Student: The target is a bacterial DUF7768 domain-containing protein, possibly a single domain of it: MNKSKKQLVYICSPLRGDIERNIIKAQGYCRDAINYNVVPIAPHVYFTQFLNDLIPKEREIGMELGIELLKKCDEVWVFGLQNPSEGMKAEIELANELGIPVRDIADIVFERSQNLDLPGE

The starting design is a 94-residue minibinder: PSESEKLDEITLLAIDLIEKILEELAKKGEAVQFMIDYIEDAKINYEKNGGHFSPSDAEAVKKALIAILREFKINFRDFVSEETAKALYKWMRQ

The two are predicted to dock like this:
């Protein structure tokens, strides 16, 4: 284990729609990510504490600042299992352009479990 | 019952079991938000599809059940009847 360096992981998950619910879910995703020994970066959790996503100019600012954080992350982990939002699609596209690995959290979770015995047999 | 109806039935049993387990784990402070949402997505699709699971959504539920049981070392026979446990176990081995 290299104590001087942990991977920074951009948490890519929905915000628009039910904003309050999506922020709570994103906090949970950050909590999930900690179990994989990474530093979760969730700009939509952070910036919505002082920027109002319902105000177009403030949403634009939050997205711009989030992109700056994305550029510094080692990986992007996607929590939007079935149908990524337009904002999520833009983040995934940018990560691909920048050569930043994009991973579906489902793959990470299920890969971890595959070497464990199925109990109760 | 048709193959599709059998798949729907076993997948619903699995979801019921998963939800019971996740509720217990969440009360203990375990980090399970992804799994909660993963199962919710399958349930939403089930409703949109007129009360049916696609094979891919059923497979997603099976994978989630296996992963939860393995990761948290759950003895799922404690949560369901013997008959249900045998059916779920057989299904997970397919």
């Amino acid at each position: 284990m290299n104590k001087s360096k942990k991977q920074l992981v951009y948490i890519c998950s929905p915000l628009r729609g039910d904003i309050e619910r999506n922020i709570i879910k994103a906090q949970g995703y950050c909590r999930d990510a900690i179990n994989y020994n990474v530093v979760p970066i969730a700009p939509h959790v952070y910036f919505t504490q002082f920027l109002n996503d319902l105000i177009p100019k403030e949403r634009e600012i939050g997205m711009e600042l989030g992109i700056e954080l994305l550029k510094k992350c080692d990986e992007v982990w996607v929590f939007g299992l079935q149908n990524p939002s337009e904002g999520m699609k833009a983040e995934i596209e940018l990560a691909n352009e920048l050569g930043i690995p994009v991973r579906d959290i489902a793959d990470i979770v299920f890969e971890r479990s595959q070497n464990l015995d199925l109990p109760g047999e | 019952p048709s193959e599709s109806e059998k798949l729907d039935e076993i997948t619903l049993l699995a979801i019921d079991l998963i939800e019971k387990i996740l509720e217990e784990l969440a009360k203990k402070g375990e980090a399970v938000q992804f799994m909660i949402d993963y199962i919710e997505d399958a349930k939403i699709n089930y409703e949109k599809n007129g009360g049916h699971f696609s094979p891919s959504d059923a497979e997603a539920v099976k994978k989630a059940l296996i992963a939860i049981l393995r990761e948290f070392k759950i003895n799922f026979r404690d949560f369901v009847s013997e008959e249900t446990a045998k059916a779920l176990y057989k299904w997970m081995r397919q």

What does the site look like?

Tutor: The target offers a helical surface that includes Tyr29, Asp32, Ile105, Val109 and Phe110, along with strand residue Phe79, a loop around Gln82 and a tail from Leu116 to Glu121. The binder meets it mainly with helices 2 and 3. Every structure and outcome here is computed, reflecting how a model rates the interface, and none is measured.

Student: Binder Leu69 rests against target Leu118 and Pro119, and binder Glu71 forms a salt bridge with target Arg112. With L69Y and E71N, would you call the candidate stronger or weaker?

Tutor: Weaker, by prediction, so the start remains the working design. The candidate has no reliable placement on the target, and the effects of the two edits cannot be separated.

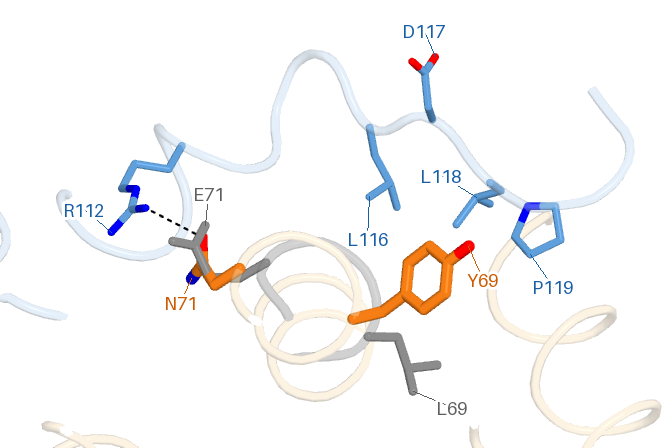
L69Y and E71N, with old side chains gray, new ones orange and target residues, including Arg112, Leu118 and Pro119, blue. The close-ups each come from a single predicted structure, whose polar contacts are dashed; some don't hold up in repeat predictions, and the text doesn't count them.

Student: Binder Phe34 touches target Ile105, Ala106 and Val109, its backbone hydrogen bonding to Asp32, while binder Ala67 touches target Phe110. Does a candidate with F34W and A67S bind better than the working design?

Tutor: Yes, it is predicted to bind far better, and both edits carry forward. Trp34 keeps the old contacts and also packs against target Tyr29, Asp32 and Phe79, while Ser67 only grazes the target. The larger ring plausibly fills this mostly hydrophobic pocket more fully, though this comparison cannot credit either edit alone.

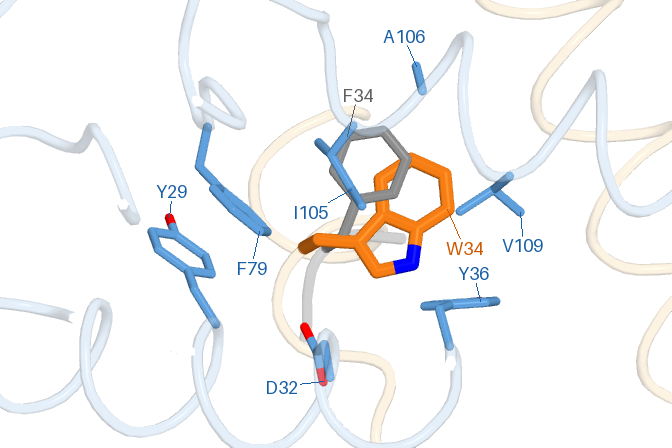
F34W among target Tyr29, Asp32, Phe79, Ile105 and Val109.

Student: Binder Arg70 lies along target Ser113, Leu116 and Leu118 and hydrogen bonds to the Leu116 backbone. Does R70G do anything to binding?

Tutor: Yes, it weakens predicted binding, so Arg70 stays. Gly70 hardly reaches target Leu116, and the hydrogen bond is gone. Losing the long side chain probably loosens the hold on the tail, and glycine may also destabilize helix 3.

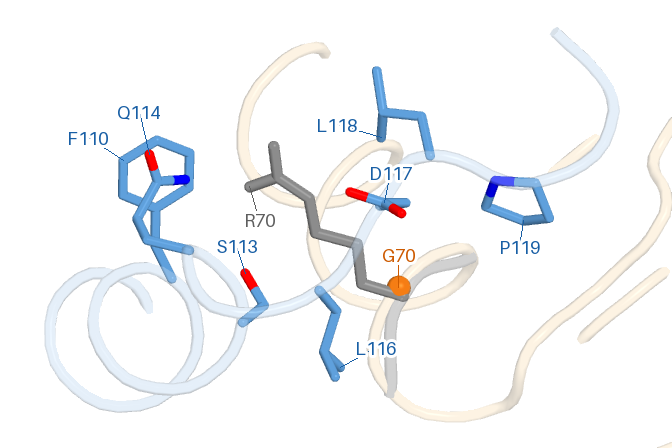
R70G beside target Ser113, Leu116 and Leu118.

Student: Binder Val32, in the loop before helix 2, makes a backbone hydrogen bond to target Asp32. Does V32P reduce the binder's hold?

Tutor: No, the modelled hold becomes firmer, and Pro32 joins the working design. It only brushes target Asp32, and binder Ala31 loses its contacts with target Arg31 and Asp32, so contacts do not explain the gain. Proline restricts the backbone and may steady the entry to the helix.

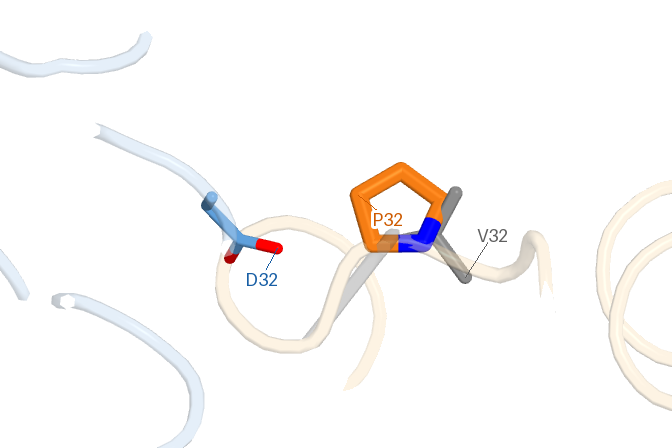
V32P next to target Asp32.

Student: Binder Trp34 sits among target Tyr29, Asp32, Phe79, Ile105, Ala106 and Val109. Would W34M make a stronger or weaker binder?

Tutor: A far weaker one in the prediction, so Trp34 stays. Met34 keeps the backbone bond and touches much of the same pocket, plus target Tyr36, but no longer packs against Ala106 or Val109. A slim, flexible chain seems a poor substitute for a broad, rigid ring.

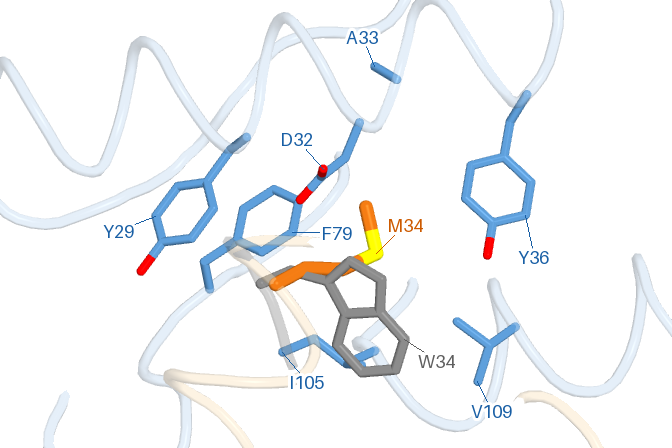
W34M among target Tyr29, Tyr36, Phe79 and Ile105.

Student: Binder Gly29, in a loop, has no lasting target contact, while Trp34 occupies that pocket. Is a candidate with G29W and W34N better than the working design?

Tutor: No, it is expected to bind far more poorly, and neither edit is kept. No dependable bound arrangement emerges. A small polar residue at 34 is a likely cause, given the methionine result, but Trp29 could contribute.

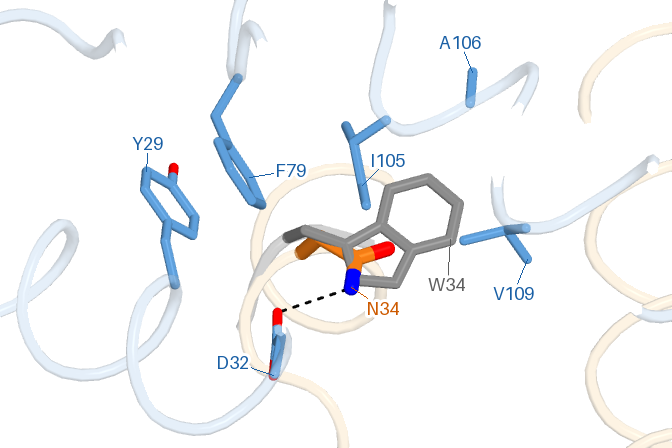
W34N with target Tyr29, Phe79, Ile105 and Val109.

Student: Binder Lys63, on helix 3, leans on target Phe110. Does K63F affect binding at all?

Tutor: Yes, it greatly weakens computed binding, so Lys63 remains. The binder can no longer be placed with confidence, leaving no contacts to interpret. Lysine may suit this spot because its carbon chain can lie against the ring while its charge complements nearby target Asp107.

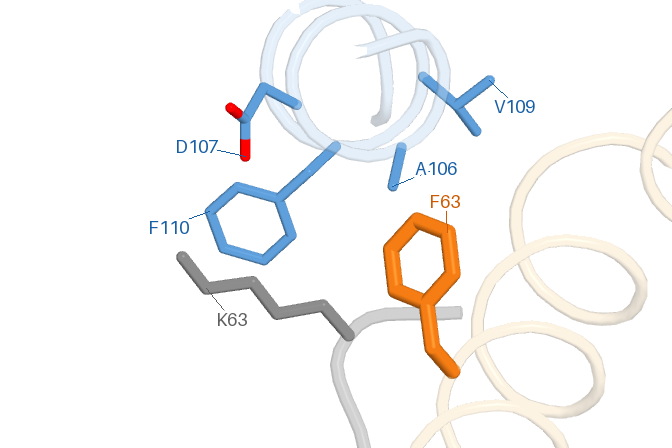
K63F near target Asp107 and Phe110.

Student: Binder Leu69 on helix 3 and Met92 on helix 4 both touch target Leu118. Do L69K and M92L together loosen the hold?

Tutor: No, the predicted hold is about the same, and the working design is unchanged. Lys69 just skims target Glu121, Leu92 makes no steady contact, and binder Tyr89 leaves target Leu118. This part of the packing appears to tolerate change.

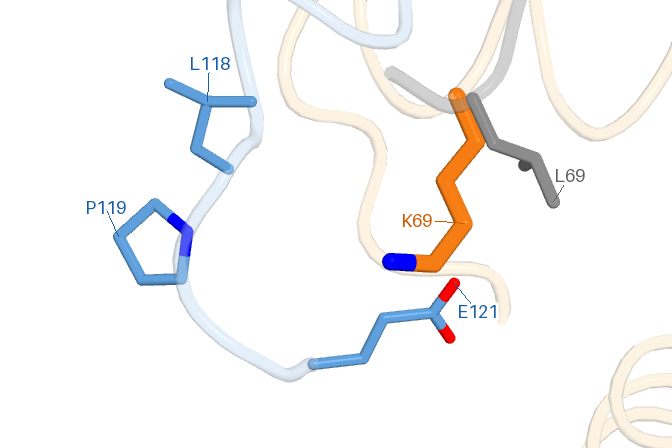
L69K near target Leu118, Pro119 and Glu121.

Student: Binder Ala64, on helix 3, has no consistent contact with the target. With A64I, is the result stronger or weaker?

Tutor: Stronger, as modelled, and Ile64 is carried forward. It lightly touches target Ala106, while binder Tyr38 gains a hydrogen bond to target Asp104 and binder Tyr89 loses contact with target Glu121. The larger hydrophobic side chain may help seat the helices, since its own target contact explains little.

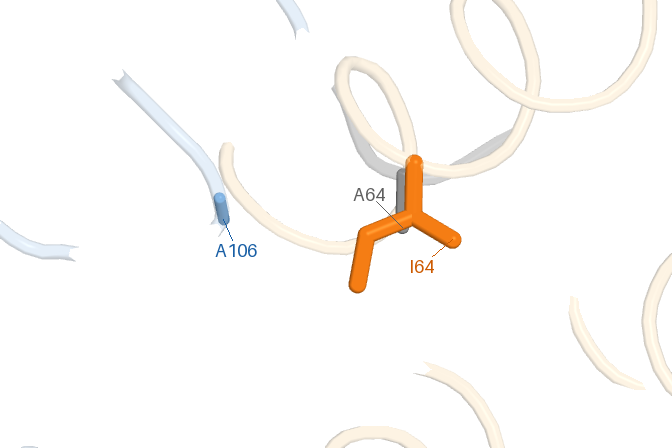
A64I beside target Ala106.

Student: Binder Tyr38, on helix 2, now contacts target Gln82, Asp104 and Ala106. Is the Y38S candidate a better binder than the working design?

Tutor: Yes, it is the better binder by prediction, and Ser38 is kept. It lies against target Leu81, and binder Asp41 now packs there too, hydrogen bonding to the Leu81 backbone and to target Gln82. Removing the bulky ring probably lets helix 2 settle against this loop.

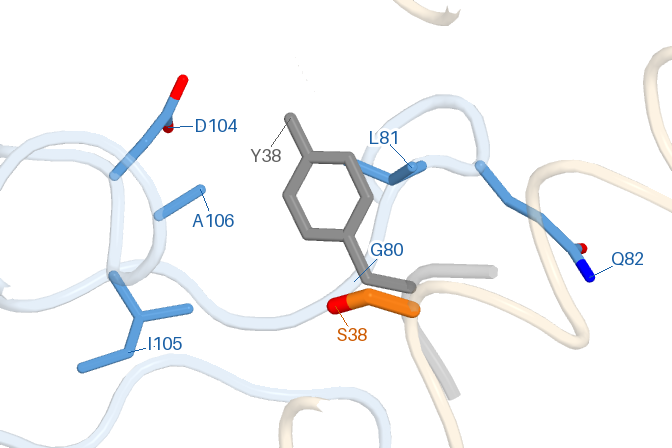
Y38S near target Leu81, Gln82, Asp104 and Ala106.

Student: Binder Ile74, in a loop, only grazes target Pro119. Does I74V do anything to binding?

Tutor: Not really, it is predicted to be neutral, and Ile74 stays. Val74 grazes the same residue, as suits a conservative edit at the rim. A salt bridge appears between binder Glu40 and target Arg21 without evident benefit.

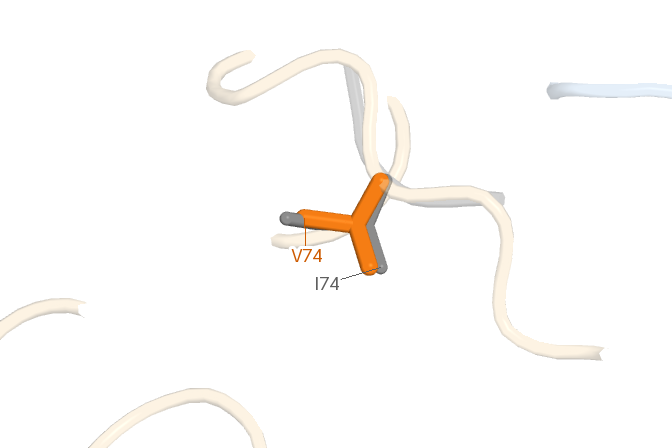
I74V, with no target residue close enough to be drawn.

Student: Binder Arg70 still runs along the target's tail, hydrogen bonding to Ser113 and the Leu116 backbone. Does R70K reduce the hold?

Tutor: No, the computed hold is essentially unaffected, and Arg70 is retained. Lys70 lacks the bond to target Ser113 but keeps the packing and backbone bond, and also touches Asp117. Set beside glycine, this suggests that a long, positively charged hydrogen bond donor is what counts.

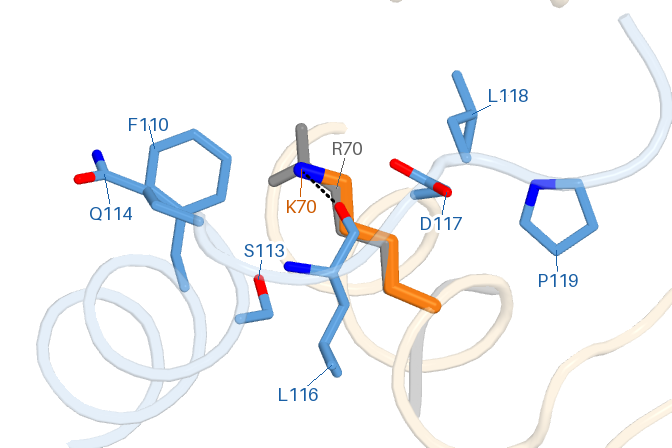
R70K along target Ser113, Leu116, Asp117 and Leu118.

Student: Binder Pro32 makes only glancing contact with target Asp32 and Tyr36. Would P32N give a stronger or weaker binder?

Tutor: Weaker, according to the prediction, so Pro32 stays. Asn32 packs against target Asp32 and hydrogen bonds to Tyr36, yet binder Ser38 and Asp41 lose target Leu81. A more flexible loop may let helix 2 shift.

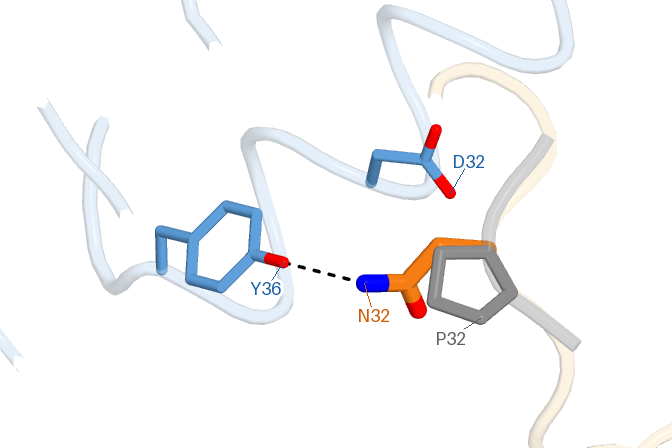
P32N beside target Asp32 and Tyr36.

Student: Binder Ile66, on helix 3, rests on target Phe110. Is the I66T candidate better than the working design?

Tutor: No, it is modelled as a poorer binder, and Ile66 remains. Thr66 still touches that ring, so the pattern of contacts does not explain the drop. A smaller, more polar side chain presumably covers it less well.

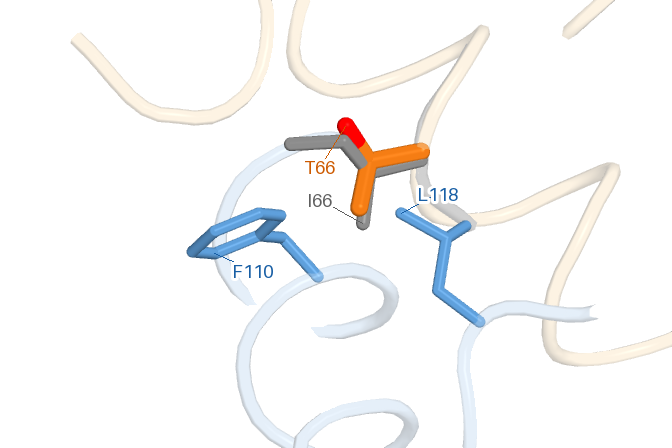
I66T near target Phe110 and Leu118.

Student: Binder Ser38 sits against target Leu81. Does S38W change binding at all?

Tutor: Yes, it weakens expected binding, and Ser38 stays. Trp38 meets target Gln82, but binder Asp41 loses its packing on Leu81 and its hydrogen bonds to that target loop. As with tyrosine, a large ring seems to hold the helix away.

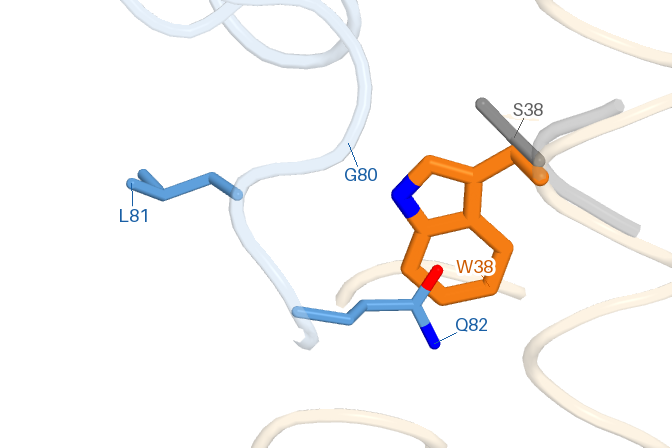
S38W beside target Gly80, Leu81 and Gln82.

Student: Binder Glu71, on helix 3, now only brushes target Tyr36, Val109 and Leu116. Does E71W lessen the hold?

Tutor: Yes, the predicted hold is reduced, so Glu71 remains. Trp71 packs against those target residues plus Arg112 and Ser113, and hydrogen bonds to the Val109 backbone. However, binder Ser38 and Asp41 lose target Leu81, suggesting that the added bulk tips the binder off that loop.

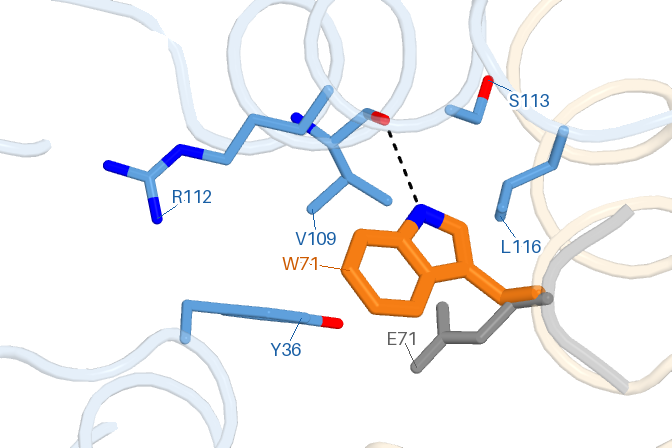
E71W among target Tyr36, Val109, Arg112, Ser113 and Leu116.

Student: Binder Pro32 still lightly touches target Asp32 and Tyr36. With P32Q, would you call the candidate stronger or weaker?

Tutor: Weaker, as computed, and proline is kept. Gln32 packs against both and hydrogen bonds to Tyr36, but binder Trp34 loses its own bond to that tyrosine. Binder Ser38 also leaves target Leu81, and binder Asp41 loses its bond to that residue's backbone. Rigidity again seems worth more here than direct contact.

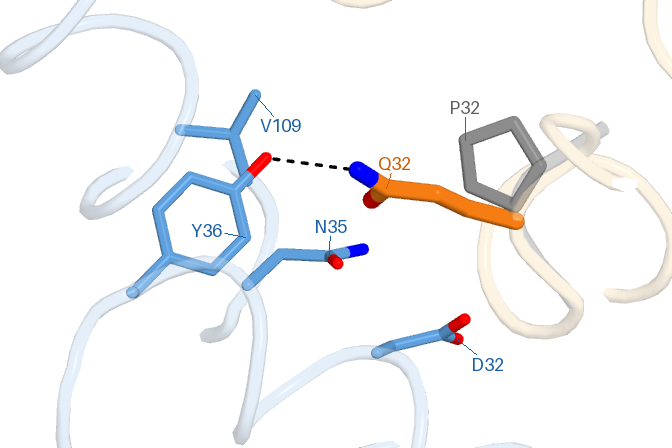
P32Q near target Asp32, Asn35 and Tyr36.

Student: Which design is best overall?

Tutor: The one carrying V32P, F34W, Y38S, A64I and A67S. It has a confidently modelled interface and is predicted to bind far better than the start. Its sequence is: PSESEKLDEITLLAIDLIEKILEELAKKGEAPQWMIDSIEDAKINYEKNGGHFSPSDAEAVKKILISILREFKINFRDFVSEETAKALYKWMRQ

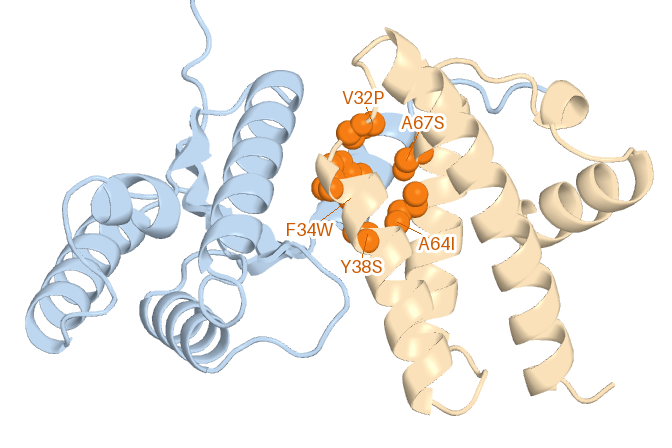
The whole final complex, with the target pale blue, the binder pale orange and side chains that differ from the start as orange spheres.

Student: What does this target want from a binder?

Tutor: The predictions favor tryptophan at binder position 34, in the pocket lined by target Tyr29, Phe79, Ile105 and Val109, with proline at 32 just before the helix. They favor a small residue such as serine at 38, which apparently lets binder Asp41 reach target Leu81 and Gln82. On helix 3, they favor Lys63 and Ile66 against target Phe110, with the lysine also forming a salt bridge to target Asp107. Isoleucine is preferred to alanine at 64, and either arginine or lysine at 70 serves to bond to the target's Leu116 backbone.

They disfavor smaller side chains at binder position 34, large rings at 38, 63 or 71, threonine at 66, glycine at 70 and flexible amides at 32. Extra contacts at one position tend to lower predicted binding when they cost the binder its seat on the target's Leu81 loop.